The target is the cell division inhibitor SulA from Alkalimonas.

Target sequence: MSSPQSRKQTSMNISNQPGLHYCLPSAEQQESRYLHELLQQQQHAKGWTLILAPETTSLKVLADMEVFQQSRTLLIHRKQIQDLAGTLKKAILAGTCSCIINFAELTDLQQTHELSLLAESCGCAVYCFTTNTSWCH

Starting antibody Fv, numbered sequentially along each chain: VH: EVQLVESGGGLVKPGGSLKLSCAASGFDFDLSVLSWVRQTPEKRLEWVAMIFFFGLGQYYPDSVKGRFTISRDNAKNTLYLQMSSLRSEDTAMYYCAREGRPGDFDYWGQGTLVTVSA VL: DIQMTQSPASQSASLGESVTITCLASQTGSNSAAWYQQKPGKSPQLLIYAEDDFADGVPSRFSGSGSGTKFSFKISSLQAEDFVSYYCQQYPNSTITFGGGTKLEIK

This is the structural model for those sequences.
């Protein structure tokens, strides 16, 4: 496993460690690859994969994925989310989601840090597909 | 102790409507994914509706989509199934069921019978 | 949608024997199966979670195996209370499907 060439030419390496992860795709095709790889990683997970607030374009991409149609996935639309940090906290604490894919922006740095620590302690990986990461660092 | 108690079943004519209730206790209702599963007279088990934790999403098989609506009242710890445009093939014992792990129904109620006949 | 074919539909056996029930899924992928017992006049009860874990209080004589499209459920050393009905179930995204059931009868 020391060949640099195999790492450059293989599928995307997405960490499955508990905590918050930031996914910054520059184009729709890269987002599609990210989502496909994430869902493939979750095929044998024991918990739900929760998808929060996907945009219409992301929904179209997901609907065309066979791996999504076969996954144990819960989807919560943006209009259903009144308090993103609260929704994430409840989903993490519920203990039934092993993976959360979040398309909504986390704008409060302290809340984001608290969510990261909570996800780590509960064994949940949260993947953020947000365009504004200044608050997440 | 987890308890699920269904009610609201009965005799109804084709084309009619009926609303089932399921009173829940002994677990965190808000955080639960809940389903209705029916058992036909032929003893076949058929999933008919699922509602996400907090009520944030609902899923249905094609056989009931557009005719059945699952809902929950989190303040009352009660799950509902609104059935409309009922058909004879909807005759079944209707169970509410809780998912423990995704897709695994670890607790079921006693069922409520729905009979659809002319 | 995924179809589950459960066999046999019925099985006769004697006390102390072993029986095996099989479910076949119509598609390969991330499918997994759970197993339920149903006594006459009662609701189904979960015996085996899809990840081969057992529900609380399930005797060790019950076991499950399989992956992909083929899933098996075995009862060793049958006892009188085991002569009831059994169902398999899988849970792909947004579609939950049960097998047709197996009624186990005492000879």

All structures and binding effects here are predicted by computation rather than measured in a laboratory.

## Mutant 1

VH F52Y/F53Y adds hydroxyls to two CDR-H2 rings. Binder residues carry VH or VL throughout, and unmarked residues belong to SulA. VH F52 rests on L74, and VH F53 on I76 and C97. Relative to the parent sequence, the best design so far, the pair weakens the predicted association. No reliable pose emerges, but hydroxyls may be costly to bury against these nonpolar strand and loop residues.

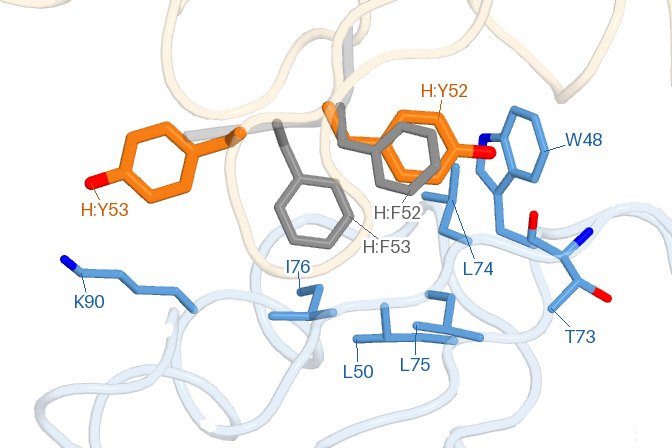
VH F52Y/F53Y overlaid on the parent pose near L74 and I76, with old side chains gray, new ones orange and target residues blue. Only one of the repeated predictions is pictured each time, with dashes for its possible hydrogen bonds; some don't hold up in repeat predictions, and the text doesn't count them.

## Mutant 2

VH G57N/Y59R changes CDR-H2 residues that graze Q80 and L75, respectively. The mutant is predicted to associate about as readily as the parent sequence, which is retained. VH N57 brushes L75, VH R59 finds no stable partner, and the pose shifts, with gains and losses that may cancel.

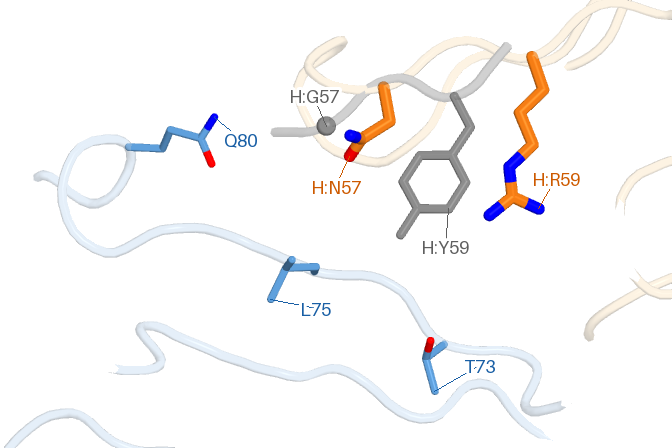
VH G57N/Y59R with T73, L75 and Q80.

## Mutant 3

VH F54T removes a ring lying against helical K90, while VL S30G trims a CDR-L1 residue that skims Q43 and Q70. Introduced together, they impair predicted binding. The pose is uncertain, though threonine would plausibly cover less of the lysine's hydrocarbon stem.

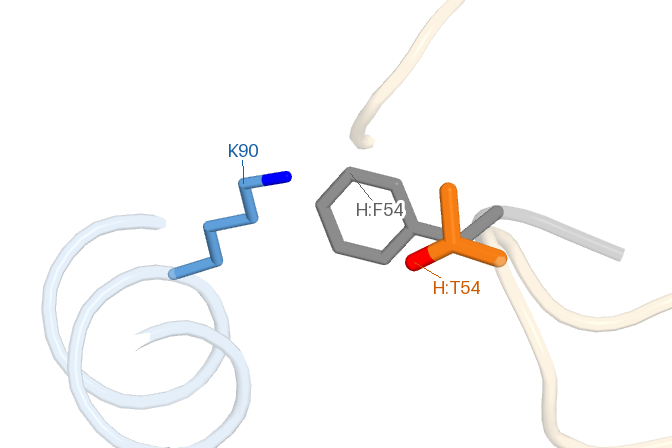
VH F54T overlaid on the parent pose beside K90.

## Mutant 4

VH V33I/G57A adds one carbon at each site. VH V33, in CDR-H1, lightly touches W48 and L74, and VH G57 grazes Q80. Basically, the pair pushes predicted binding upward, and this becomes the parent sequence. VH I33 packs against W48, VH A57 brushes L75, I76 and Q80, and VH E99 gains a hydrogen bond to W48. Modest nonpolar growth probably fills spare room along the target's strands.

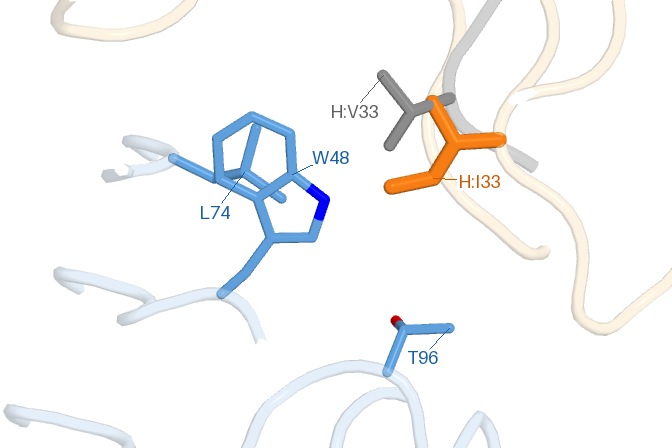
VH V33I with W48, L74 and T96.

## Mutant 5

VH A57L enlarges the alanine near L75, I76 and Q80, and VL N93T replaces a CDR-L3 hydrogen-bond partner of T73. Relative to the parent sequence, predicted association weakens greatly. Without a dependable pose, crowding by leucine is only a possibility.

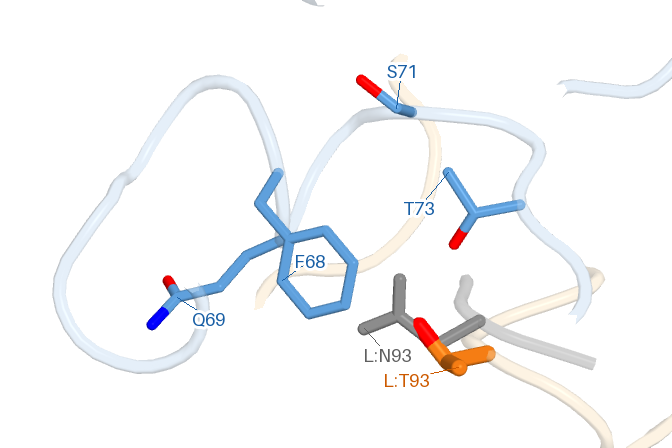
VL N93T with F68, Q69, S71 and T73.

## Mutant 6

VH G103W and VL G29Y put rings on CDR-H3 and CDR-L1 glycines that skim W48 and Q70, respectively. The mutant is predicted to associate far less readily than the parent sequence. VH W103 packs against W48, VL Y29 still only grazes Q70, and VH L56 loses T87. The contacts explain little, but either loop may need glycine's flexibility.

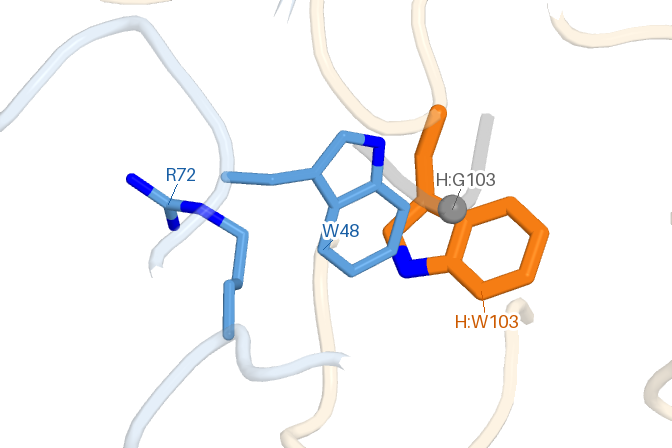
VH G103W with W48 and R72.

## Mutant 7

VH M50F/F53E alters a CDR-H2 methionine grazing L74 and the ring resting on A91, A94 and C97. In this binder, the pair impairs predicted binding. VH F50 packs against W48 and L74, while VH E53 keeps A94 and hydrogen-bonds to T96. Partly burying a charge, or fitting in a rigid ring, may cost more than these contacts return.

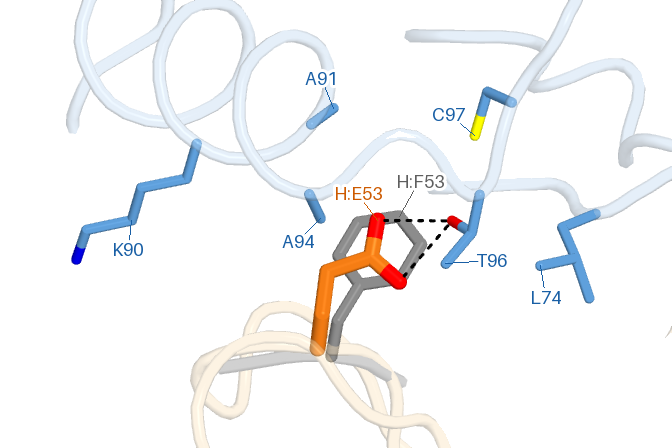
VH F53E with A91, A94, T96 and C97.

## Mutant 8

VH F53Y modifies the same ring, and VL S94P replaces a CDR-L3 residue whose backbone hydrogen-bonds with that of T73. Basically, predicted binding drops sharply. VH Y53 keeps both alanines and bonds to T96, but VL P94 loses steady contact. Proline lacks an amide hydrogen and restricts the backbone, so it may disrupt pairing with the target strand.

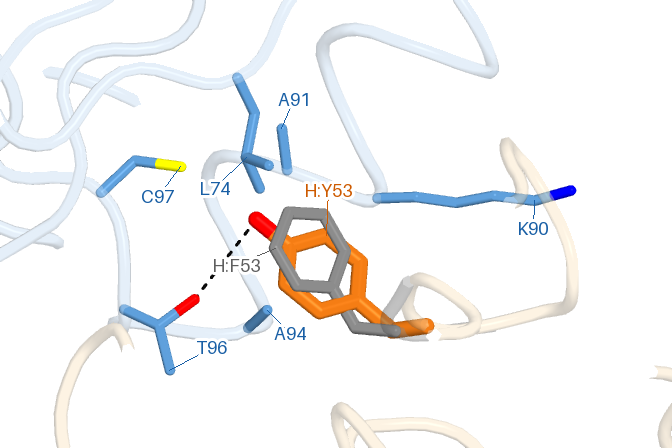
VH F53Y with A91, A94 and T96.

## Mutant 9

VL G29D/Y91R charges two positions: the glycine near Q70, and a CDR-L3 tyrosine that packs against and hydrogen-bonds to R72. Relative to the parent sequence, the pair greatly weakens predicted association. VL D29 has no steady partner, and VL R91 sits close to R72. Repulsion between the arginines may drive the accompanying pose shift, which costs CDR-H2 its contacts with I76, T87 and A94.

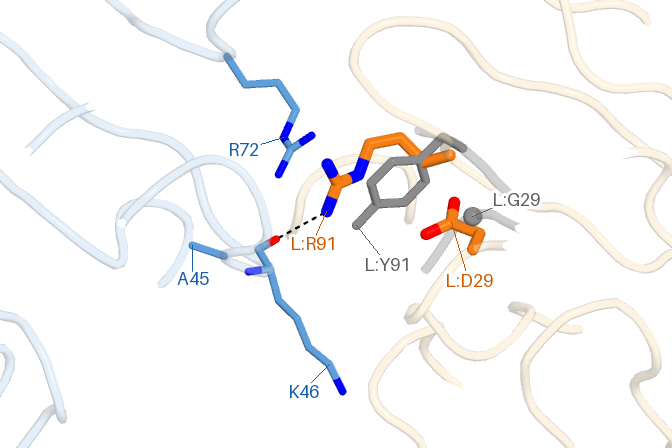
VL G29D/Y91R near K46 and R72, with the parent binder overlaid on the new pose.

## Mutant 10

VH L56Y replaces a CDR-H2 leucine nestled against I76, T87 and K90, and VL S30K lengthens a serine skimming Q70 and R72. The mutant is predicted to associate much less readily than the parent sequence. No trustworthy pose is found. Tyrosine may overfill the space between strand and helix, or lysine may repel R72.

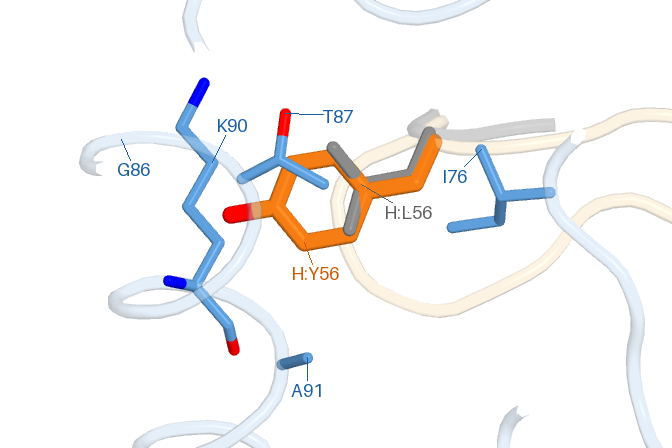
VH L56Y overlaid on the parent pose near I76, T87 and K90.

## Mutant 11

VL Y91L/P92K exchanges the tyrosine on R72 and a proline grazing Q69 and S71. Introduced together, they improve predicted binding and give the new parent sequence. VL L91 packs against both W48 and R72, VL K92 brushes Q69, and VL S30 gains hydrogen bonds to the Q70 and S71 backbone. The tyrosine's hydrogen bond appears dispensable. Leucine may fit better, or removing proline may let the loops settle.

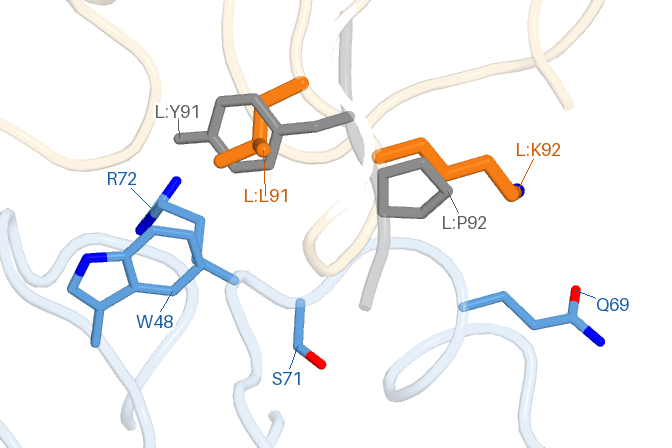
VL Y91L/P92K with W48, Q69, S71 and R72.

## Mutant 12

VH Y59F strips the hydroxyl from a tyrosine that now packs against L74 and hydrogen-bonds to the L75 backbone. VL K92R changes the lysine near Q69. Basically, the pair pushes predicted binding downward. VH F59 keeps only the packing, while VL R92 rests on Q69 and forms a salt bridge with E66. That gain seemingly cannot offset the lost bond and other lost contacts, including VH I33 with W48.

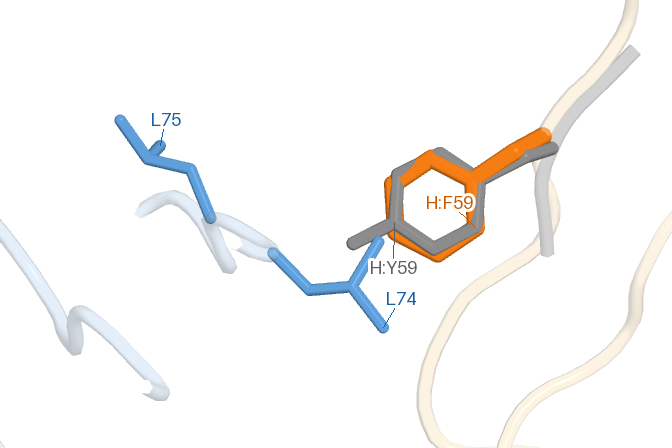
VH Y59F with L74 and L75.

## Mutant 13

VH Y59L/E99D replaces that tyrosine and shortens the CDR-H3 glutamate that packs against and bonds to W48. Relative to the parent sequence, predicted association is far weaker. VH D99 preserves both interactions, but VH L59 only grazes L74 and loses the L75 bond, making it the likelier cause.

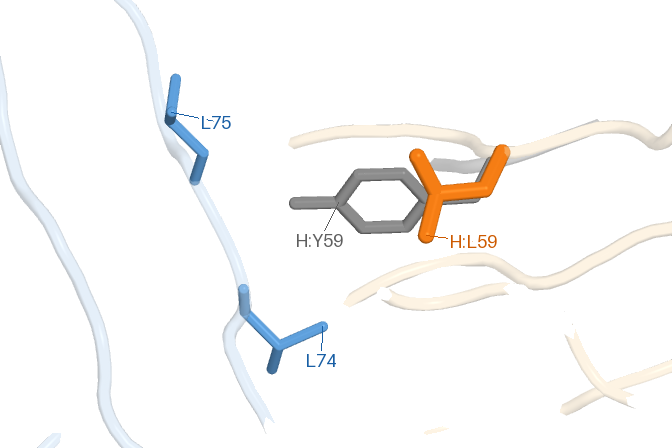
VH Y59L with L74 and L75.

## Mutant 14

VL S30I/N93T changes two polar residues. VL S30 hydrogen-bonds along Q70 to R72, and VL N93 bonds to F68, S71 and T73. The mutant is predicted to associate about as readily as the parent sequence, which stays. VL I30 loses steady contact, while VL T93 keeps the backbone bond with S71 and packs against F68 and T73, perhaps compensating. This tolerance points toward VH A57L as the problem in mutant 5, although the background differs.

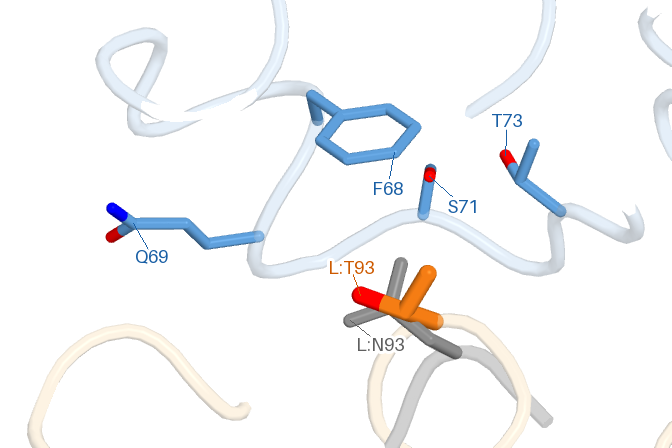
VL N93T with F68, S71 and T73.

## Mutant 15

VH Y59F again removes the hydroxyl bonded to L75, now with VL S30Y at the serine along Q70 to R72. In this binder, the pair severely impairs predicted binding. VH F59 keeps L74, and VL Y30 packs against and bonds to R72, while VL N31 loses that arginine. The ring may displace its neighbor, compounding the loss of the L75 bond.

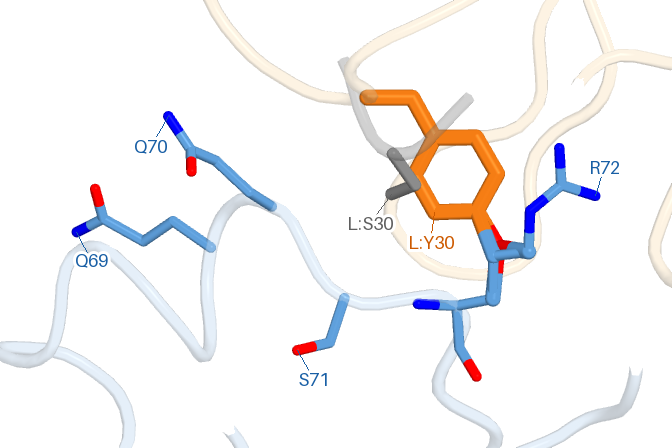
VL S30Y with Q70, S71 and R72.

## Mutant 16

VH M50L/P102A changes the methionine, now packed against W48, and a CDR-H3 proline contacting K46, G47, W48 and R72. Basically, predicted binding falls steeply. VH L50 merely brushes W48, VH A102 keeps only K46, and the pose shifts. Reduced packing around W48 probably unseats the binder.

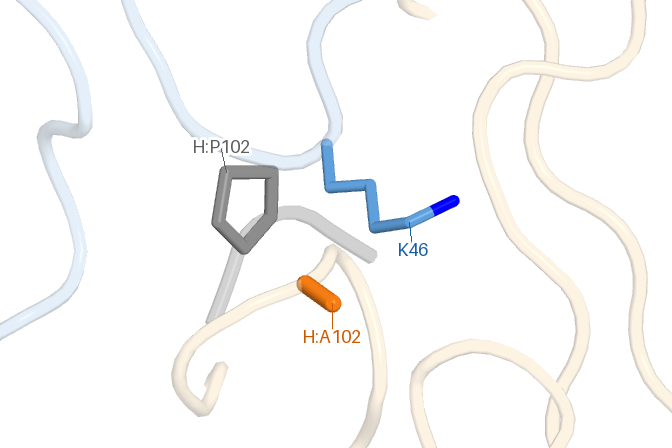
VH P102A beside K46, with the parent binder overlaid on the new pose.

## Mutant 17

VH L31K/F53N replaces a CDR-H1 leucine on L93 and A94, and the ring on A91, A94 and C97. Relative to the parent sequence, the pair strengthens predicted association and is kept. VH K31 retains both contacts, presumably through its hydrocarbon stem. VH N53 keeps A94 and hydrogen-bonds to T96, while VH L56 gains A91. Glutamate and tyrosine also bonded to T96 in weaker mutants, so that bond alone does not explain the gain. Asparagine's small, neutral side chain may matter, but neither mutation is tested alone.

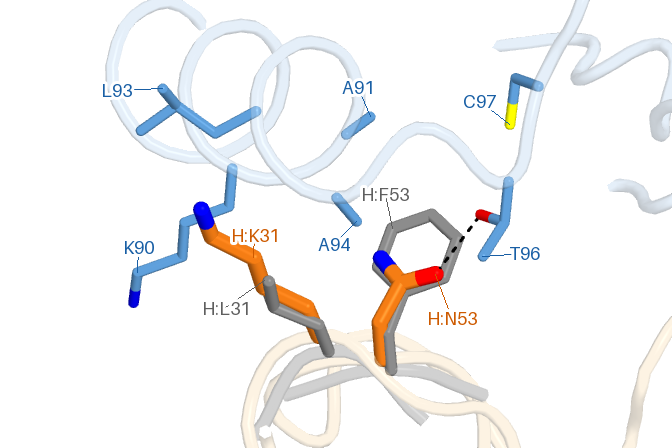
VH L31K/F53N with L93, A94 and T96.

## What the predictions favor

The best design is mutant 17, carrying VH L31K/V33I/F53N/G57A and VL Y91L/P92K. It has a confidently modelled interface and is predicted to bind far better than the starting Fv.

Final sequence: VH: EVQLVESGGGLVKPGGSLKLSCAASGFDFDKSILSWVRQTPEKRLEWVAMIFNFGLAQYYPDSVKGRFTISRDNAKNTLYLQMSSLRSEDTAMYYCAREGRPGDFDYWGQGTLVTVSA VL: DIQMTQSPASQSASLGESVTITCLASQTGSNSAAWYQQKPGKSPQLLIYAEDDFADGVPSRFSGSGSGTKFSFKISSLQAEDFVSYYCQQLKNSTITFGGGTKLEIK

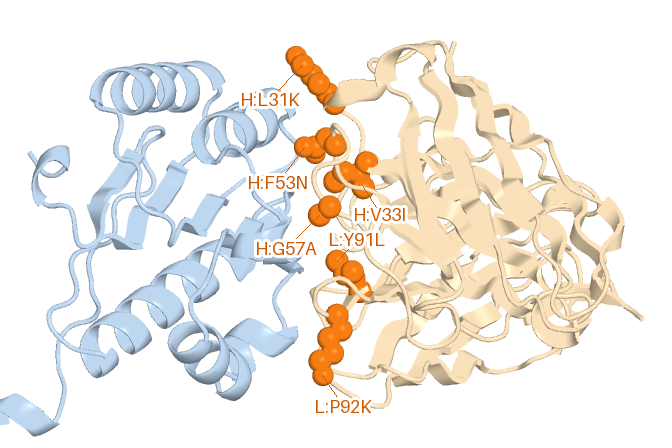
The final complex, with SulA pale blue, the binder pale orange and mutated side chains as orange spheres.

Because the mutations come in pairs, preferences at single positions are inferences. The predictions favor close nonpolar packing on SulA's strands, with VH M50, VH P102 and VL L91 around W48, and VH F52 against L50, L74 and I76. Modest side chains suit VH I33, finally on T96, and VH A57, on I76. Along the helix, VH F54 and VH L56 cover K90, and VH K31 lies against L93 and A94.

The favored polar contacts are VH Y59 to the L75 backbone, VH E99 to W48, a small neutral VH N53 to T96, and CDR-L3 backbone bonds to S71 and T73. VL position 93 accepts asparagine or threonine.

The predictions argue against arginine at VL 91 beside R72, proline at VL 94, and losing the VH Y59 hydroxyl once it bonds to L75. They also disfavor extra bulk at VH 56, 57 and 103, and any loss of packing around W48.